Biochemist: The target is hydroxyisourate hydrolase from Alicyclobacillus: MGDRDMMSGCITTHILDLAQGLPAGGIEVELWRLVPQREPYRVCKCRTGPDGRPPQPLSEGHAIETGEYEIVLHTKAYYAATGGLFSAETIFPVARVRFHINDPSQHYHIPVLITPSSFTAYRGS

The starting nanobody, numbered sequentially like the target, is: QVQLQESGGGLVQAGGSLRLSCAASGSISSDILMGWYRQAPGKQREFVAISEKYFIVIAGSVKGRFTISRDNAKNTVYLQMNSLEPEDTAVYYCNVMYGEKSYWGQGTQVTVSA

Here is the predicted structure of the unmutated complex.
């Protein structure tokens, strides 16, 4: 039997397109690490699959540190690719979700619901 | 897969109320998103409301008049529509997003007469 308390931490996301009622497949996602008084750096950059999820965690294991992270979603480009009908209504070139990690060994699942004019982020399970 | 069963549409006079329901069946986790969209004649389909386990999102155009609720034991979502206006006339669609798929009901007509 596996030991669940010994599992590595990870950072994951799931992007859902509320305007279309679909998972947001093919949207570009970045994870950034922000350290006070230092330049932010990008941990990863990927695109979601058809289910609206990155193919692998955005970060995992020993790579995760206590501190501030930011998910960046390329929402304008995503909606432009839907035939252009939504791109004129988009007010967010990107959507940025800043969050804090207190315990790098935990799973931080951060789903984001998007429309051309809004986004809602929360910690999921 | 997921099957959806909608009910509750009809004809109502302005100021009236209707309650839509949509039951989802099949193998479903508690993490699914269930909600409602609508499409008026000549317009594109628009988001109305969606329910997640811990929160809801509701469109600004219906906030204060429509409410969404969920019976997790029955995998059923409800849309209570109060203070209906002629502009609310549309086909209302139940939506479930699960895995990489989006499931849609057949739609139920709501007609609000002046």
């Amino acid at each position: 039997m596996g030991d669940r308390d010994m599992m590595s931490g990870c950072i994951t996301t799931h992007i859902l397109d509320l305007a279309q009622g679909l998972p947001a497949g093919g949207i570009e996602v970045e994870l950034w690490r922000l350290v006070p008084q230092r330049e932010p750096y990008r941990v990863c950059k990927c695109r979601t699959g058809p289910d609206g999820r990155p193919p692998q965690p955005l970060s995992e294991g020993h790579a995760i540190e206590t501190g501030e992270y930011e998910i960046v979603l390329h929402t304008k480009a995503y909606y432009a690719a839907t035939g252009g009908l939504f791109s004129a209504e988009t007010i967010f070139p990107v959507a940025r979700v800043r969050f804090h990690i207190n315990d790098p060994s935990q799973h931080y699942h951060i789903p984001v619901l998007i429309t051309p004019s809004s986004f809602t982020a929360y910690r999921g399970s | 897969q997921v099957q959806l069963q909608e009910s509750g549409g009809g004809l109502v006079q302005a100021g009236g109320s209707l309650r839509l329901s949509c039951a989802a069946s099949g193998s479903i986790s508690s993490d699914i998103l269930m909600g409602w969209y609508r499409q008026a004649p000549g317009k594109q389909r628009e988001f109305v409301a969606i329910s997640e386990k811990y929160f809801i999102v509701i469109a600004g155009s219906v906030k204060g008049r429509f409410t969404i609720s969920r019976d997790n034991a029955k995998n059923t979502v409800y849309l209570q529509m109060n203070s209906l206006e002629p502009e609310d006339t549309a086909v209302y669609y139940c939506n479930v997003m699960y895995g990489e798929k989006s499931y849609w009901g057949q739609g139920t007509q709501v007609t609000v007469s002046a």

Structural biologist: The structures here are computed, so every effect on binding is a prediction rather than a measurement.

Biochemist: In the binder's CDR3, Met97 rests against the target's Gly21 and Leu22. Does M97I render the binder less effective at binding?

Structural biologist: Yes, it is predicted to be less effective. Ile97 keeps the target's Gly21 and reaches Leu16 and Pro23, but leaves Leu22. Both side chains are hydrophobic, so shape probably matters: flexible methionine may settle where branched isoleucine fits awkwardly. The starting design remains the running best.

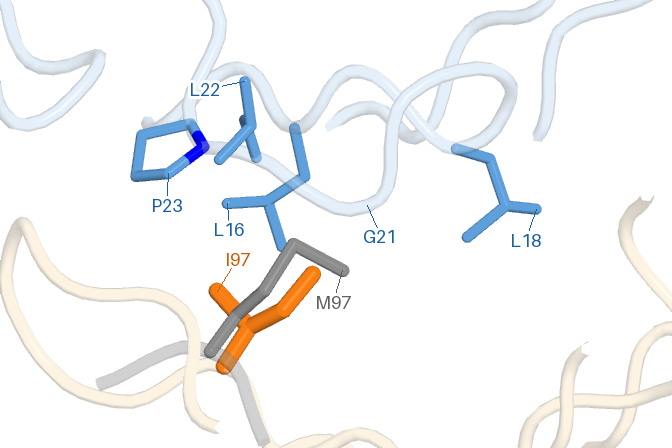
M97I, with the old side chain in gray, the new one in orange, and the target's Leu16, Leu18, Gly21, Leu22 and Pro23 in blue. These views use one predicted model apiece and draw its polar contacts as dashes; some don't hold up in repeat predictions, and the text doesn't count them.

Biochemist: Asp31, in CDR1, has no lasting contact with the target. If the D31W variant were made, would it lose grip?

Structural biologist: No, its modelled grip stays about the same. Tryptophan finds no stable partner either, and a large hydrophobic ring presumably adds little without a surface to lie against. Asp31 stays.

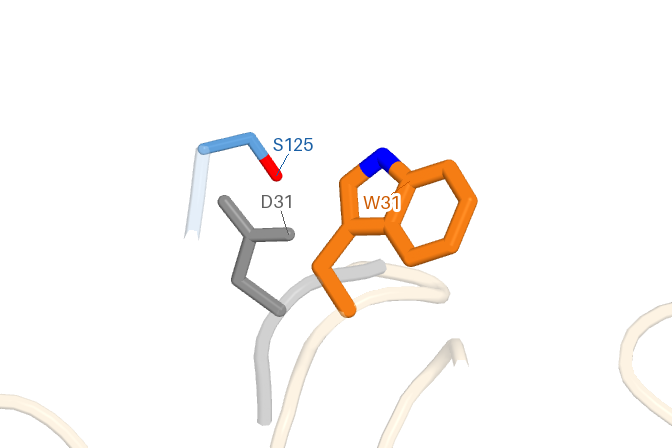
D31W, shown with the target's Ser125.

Biochemist: CDR3's Ser102 hydrogen-bonds to the backbone of the target's Gly21 and touches Leu22. Does S102D favour binding or disfavour it?

Structural biologist: The prediction strongly disfavours it, and gives no reliable placement for the binder. Serine's hydroxyl can donate a hydrogen bond, which charged aspartate cannot, and burying a charge beside leucine is costly. Either could be responsible. Ser102 is kept.

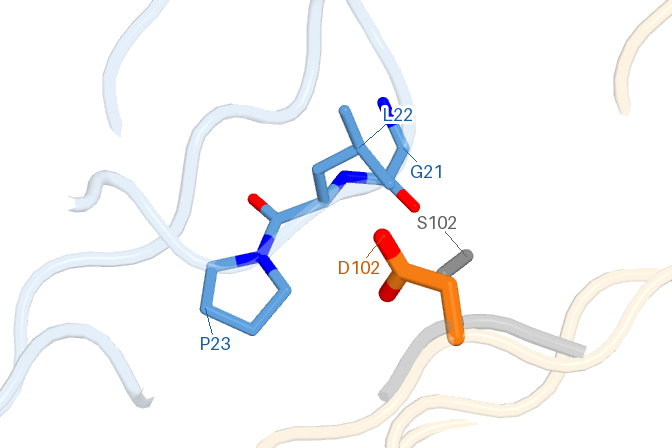
S102D overlaid on the earlier design's pose, with the target's Gly21, Leu22 and Pro23.

Biochemist: Ile50, in CDR2, sits against the target's Leu18. Does I50R make the binder less effective?

Structural biologist: Yes, far less effective in the prediction, and how it would dock becomes uncertain. A long, charged arginine is probably a poor replacement in a snug contact between hydrophobic side chains. Ile50 stays.

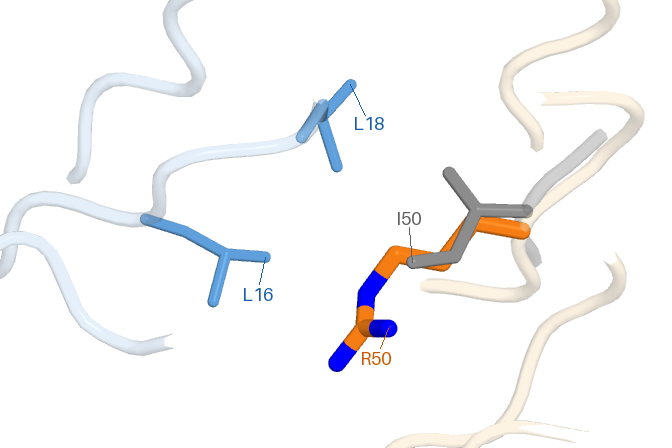
I50R, shown with the target's Leu16 and Leu18.

Biochemist: Back to the binder's Met97, against the target's Gly21 and Leu22. Would an M97Q variant lose grip?

Structural biologist: Yes, its grip is expected to loosen. Gln97 only grazes the target's His14 and Leu16, and the binder shifts. Its Leu33 trades the target's Leu16 for Leu113 and Tyr122, and its Glu100 backbone gains a hydrogen bond to Arg53, while framework Tyr37 loses both its packing and its hydrogen bond with Leu18. Taken with the isoleucine result, this suggests that the site wants both methionine's reach and its nonpolar character, so Met97 is retained.

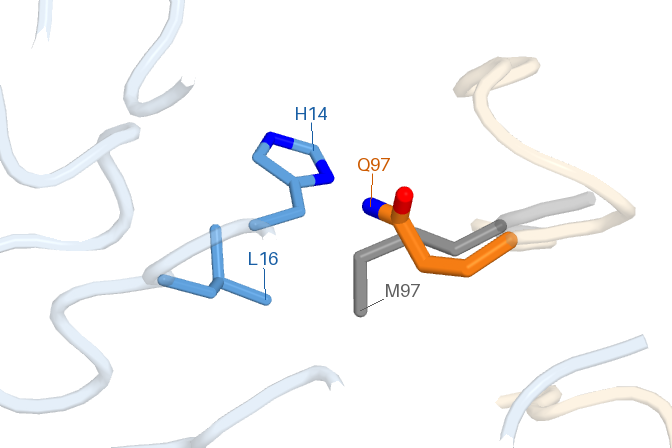
M97Q with the old binder overlaid on the new pose, alongside the target's His14 and Leu16.

Biochemist: CDR2's Phe55 lies against the target's Leu113 and Tyr122. Does F55W favour binding or disfavour it?

Structural biologist: It is predicted to disfavour it. Trp55 keeps those partners and adds Thr120, but the binder's Tyr37 and Asn95 lose their hydrogen bonds to the target's Gly21 backbone. The bigger ring may nudge the binder out of register, so that a local gain costs more elsewhere. Phe55 stays.

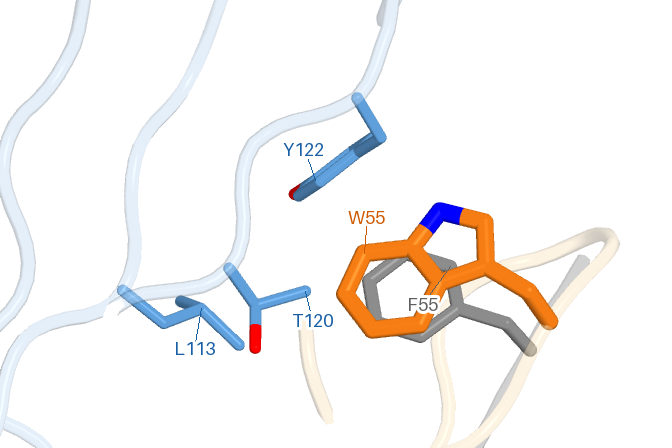
F55W, shown with the target's Leu113, Thr120 and Tyr122.

Biochemist: Next door, the binder's Tyr54 makes no consistent target contact. Does Y54D render the binder less effective?

Structural biologist: No, it is predicted to be far more effective. Asp54 has no consistent contact either, so direct interactions don't explain this. Elsewhere, the binder's Glu52 gains a hydrogen bond to the target's Tyr122 and Met97 reaches Leu16, while Phe55 leaves Leu113. Perhaps aspartate lets CDR2 settle differently. Y54D becomes the running best.

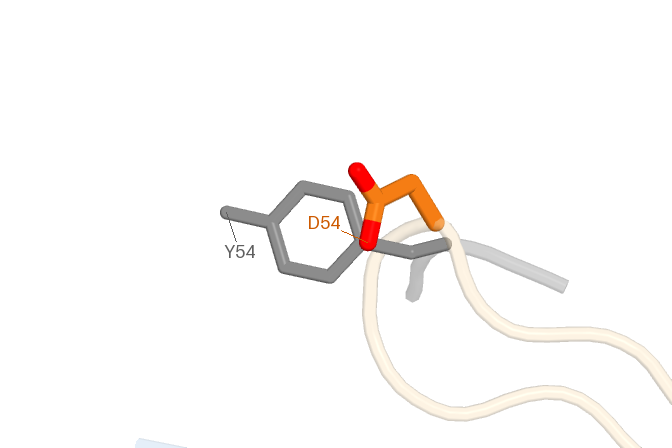
Y54D, with no target residue near enough to be drawn.

Biochemist: On that background, the binder's Asp31 still has no steady partner. If the D31H variant were made, would it lose grip?

Structural biologist: No, the computed grip is essentially unchanged. His31 does touch Ser125, the last residue of the target chain, but a contact with a probably mobile terminus may be worth little. As with tryptophan, the position seems indifferent, and Asp31 remains.

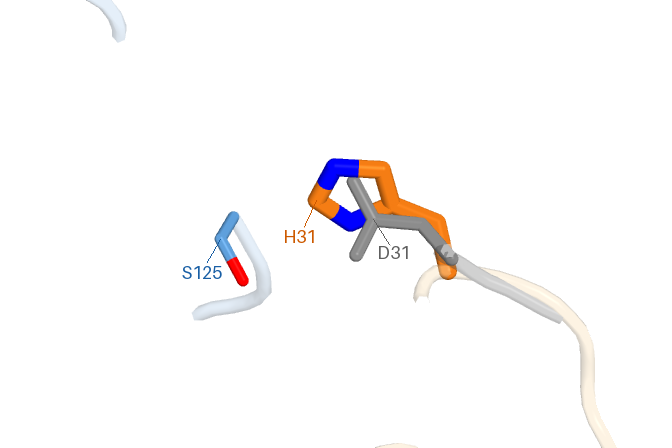
D31H, shown with the target's Ser125.

Biochemist: Gly99, in CDR3, just brushes the target's Pro23 and Asp51. Does G99L favour binding or disfavour it?

Structural biologist: It heavily disfavours it in the model. Leu99 brushes the same residues, so the contacts offer no explanation. Glycine permits backbone angles that leucine finds difficult, and the CDR3 turn may need them. Gly99 is kept.

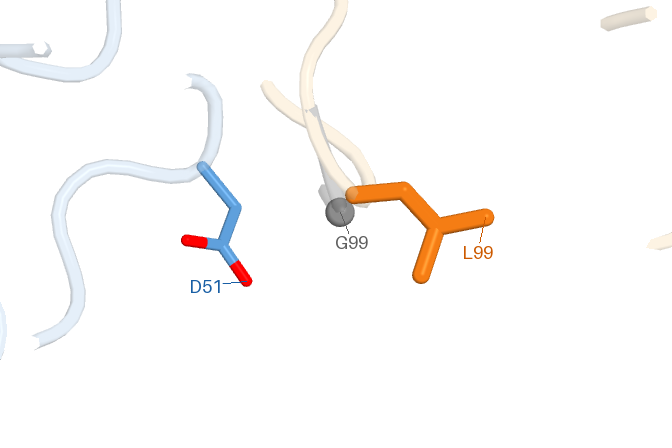
G99L, shown with the target's Asp51.

Biochemist: Take the binder's Ile50 again, resting on the target's Leu18. Does I50Q make the binder less effective?

Structural biologist: Yes, predicted binding is far poorer, with no dependable docking arrangement. Glutamine is uncharged, so arginine's charge is unlikely to be the whole story. Both results suggest that the target's Leu18 needs a compact, nonpolar neighbour here. Ile50 stays.

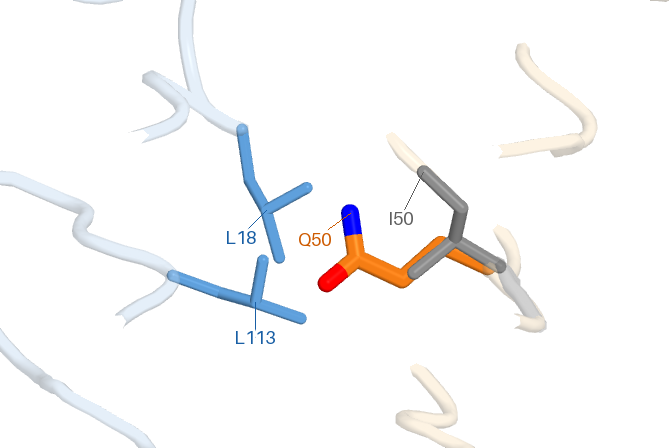
I50Q overlaid on the earlier design's pose, with the target's Leu18 and Leu113.

Biochemist: CDR2's Lys53 hydrogen-bonds to the target's Ser125. Would a K53R variant lose grip?

Structural biologist: No, its grip is expected to stay much the same. Arg53 preserves the hydrogen bond and also leans against that serine. The two long, positive side chains seem to do the same job, and Lys53 is retained.

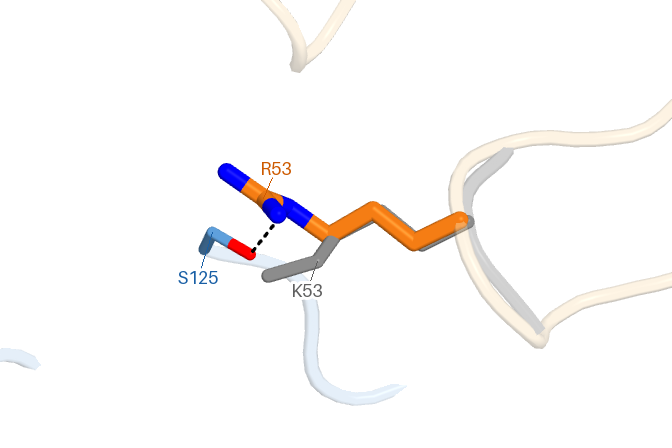
K53R, shown with the target's Ser125.

Biochemist: In the running best, Phe55 contacts the target's Thr120 and Tyr122. Does F55G favour binding or disfavour it?

Structural biologist: Neither, the prediction suggests. Gly55 only skims the target's Tyr122, but the binder's Asp54 now touches Gly124 and hydrogen-bonds to Ser125, including its backbone. Those gains may offset the missing ring. So the ring looks dispensable on this background, although enlarging it hurt the starting design. Phe55 stays.

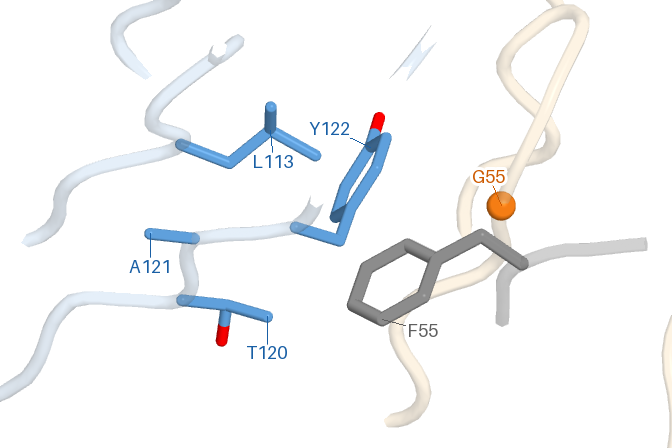
F55G, shown with the target's Leu113, Thr120, Ala121 and Tyr122.

Biochemist: Val57, also in CDR2, touches the target's Leu113. Does V57L render the binder less effective?

Structural biologist: No, it is modelled as more effective. Leu57 lies against the target's Thr120 instead, and the binder's Phe55 regains Leu113. The longer hydrophobic side chain probably lets the pair cover this strand surface more fully. V57L joins Y54D in the running best.

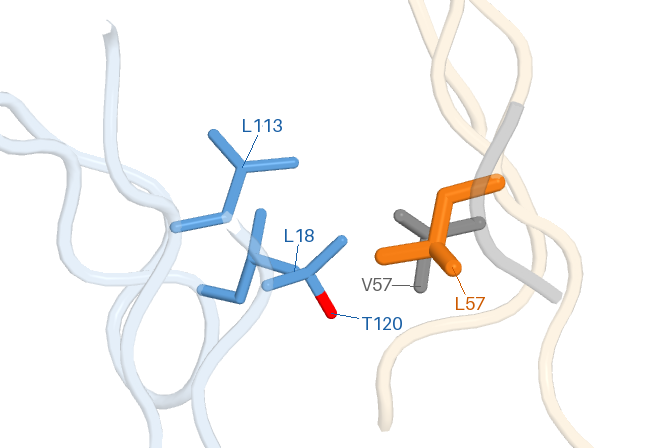
V57L, shown with the target's Leu18, Leu113 and Thr120.

Biochemist: With the binder's Leu57 now on the target's Thr120, would an L57P variant lose grip?

Structural biologist: Yes, its predicted grip loosens sharply. Pro57 contacts the target's Leu18 and Leu113 in place of Thr120, and the binder's Asp54 picks up Tyr122, Gly124 and a hydrogen bond to the Ser125 backbone. More contacts need not mean a better fit: proline restricts the backbone and lacks an amide hydrogen, so it may distort CDR2. Leu57 is kept.

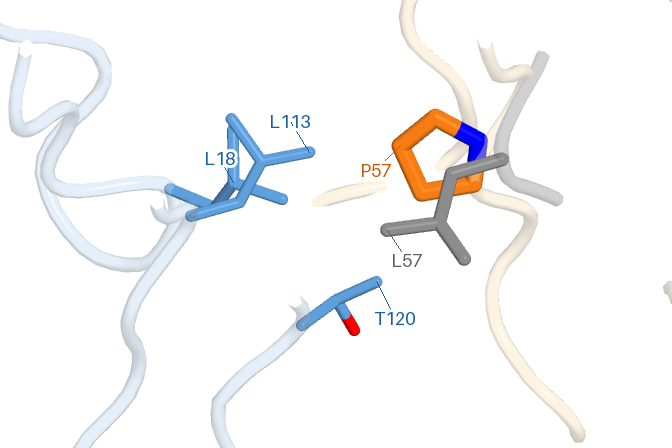
L57P, shown with the target's Leu18, Leu113 and Thr120.

Biochemist: CDR1's Leu33 rests on the target's Leu16. Does L33Y favour binding or disfavour it?

Structural biologist: The prediction favours it. Tyr33 keeps the target's Leu16, extends to His14 and hydrogen-bonds to Tyr122. The binder's Asn95 also settles against Gly21, and Met97 against Pro23. Tyrosine plausibly suits this partly polar patch because its ring covers the leucine while its hydroxyl finds a partner. L33Y is added to the running best.

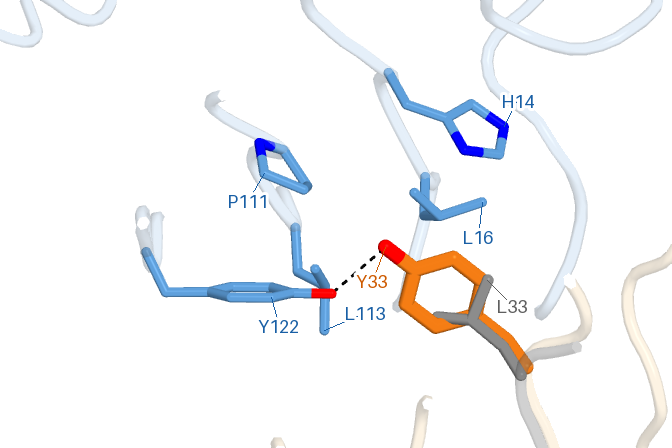
L33Y, shown with the target's His14, Leu16, Pro111, Leu113 and Tyr122.

Biochemist: With Tyr33 in place, the binder's Leu57 still meets the target's Thr120. Does L57P make this binder less effective?

Structural biologist: Yes, far less effective, according to the model. Pro57 touches the target's Leu113 rather than Thr120, and the binder's Asn95 no longer nestles against Gly21. A large loss on both backgrounds supports the idea that proline itself suits this stretch poorly. Leu57 stays.

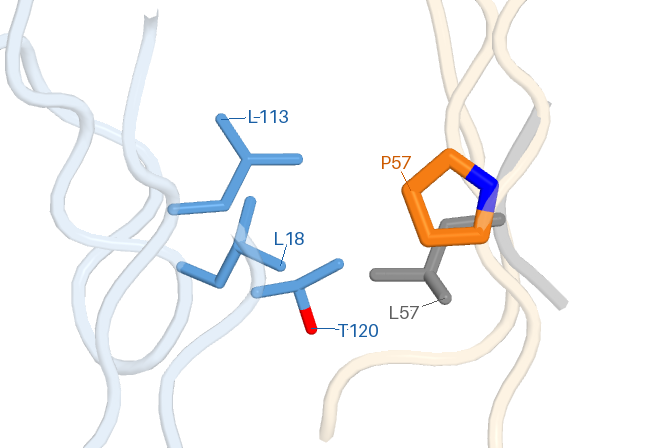
L57P in the Tyr33 binder, shown with the target's Leu18, Leu113 and Thr120.

Biochemist: Which design comes out best overall?

Structural biologist: Y54D+V57L+L33Y, which has a confidently modelled interface and is predicted to bind far better than the start. Its sequence is: QVQLQESGGGLVQAGGSLRLSCAASGSISSDIYMGWYRQAPGKQREFVAISEKDFILIAGSVKGRFTISRDNAKNTVYLQMNSLEPEDTAVYYCNVMYGEKSYWGQGTQVTVSA

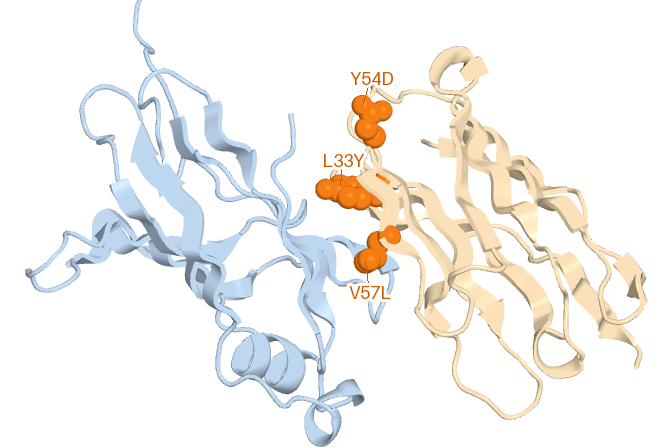
The whole final complex, with the target in pale blue, the binder in pale orange and the side chains that differ from the start as orange spheres.

Biochemist: So what does this target want from a binder?

Structural biologist: The predictions favour hydrophobic cover for the target's Leu16 to Pro23 stretch, secured by hydrogen bonds to its backbone. The target's Leu18 is enclosed by the binder's Tyr37, Phe47 and Ile50, with Tyr37 also bonding to its backbone. The binder's Asn95 and Ser102 hydrogen-bond to the target's Gly21 backbone, with Trp104 alongside. Of these binder positions only 50 and 102 are probed, and they favour a nonpolar side chain and a small hydroxyl respectively. Nearby, 97 prefers flexible, hydrophobic methionine, and 99 prefers glycine.

Around the target's His14, Leu113, Thr120 and Tyr122, the predictions favour tyrosine at binder position 33 and leucine at 57, with Glu52 hydrogen-bonding to Tyr122. Aspartate at 54 brings the largest predicted gain, apparently indirectly. The substitutions tried at 31 and 53 matter little, as does removing the ring at 55. What the predictions argue against is polar or charged residues at 50, aspartate at 102, isoleucine or glutamine at 97, leucine at 99, tryptophan at 55 and proline at 57.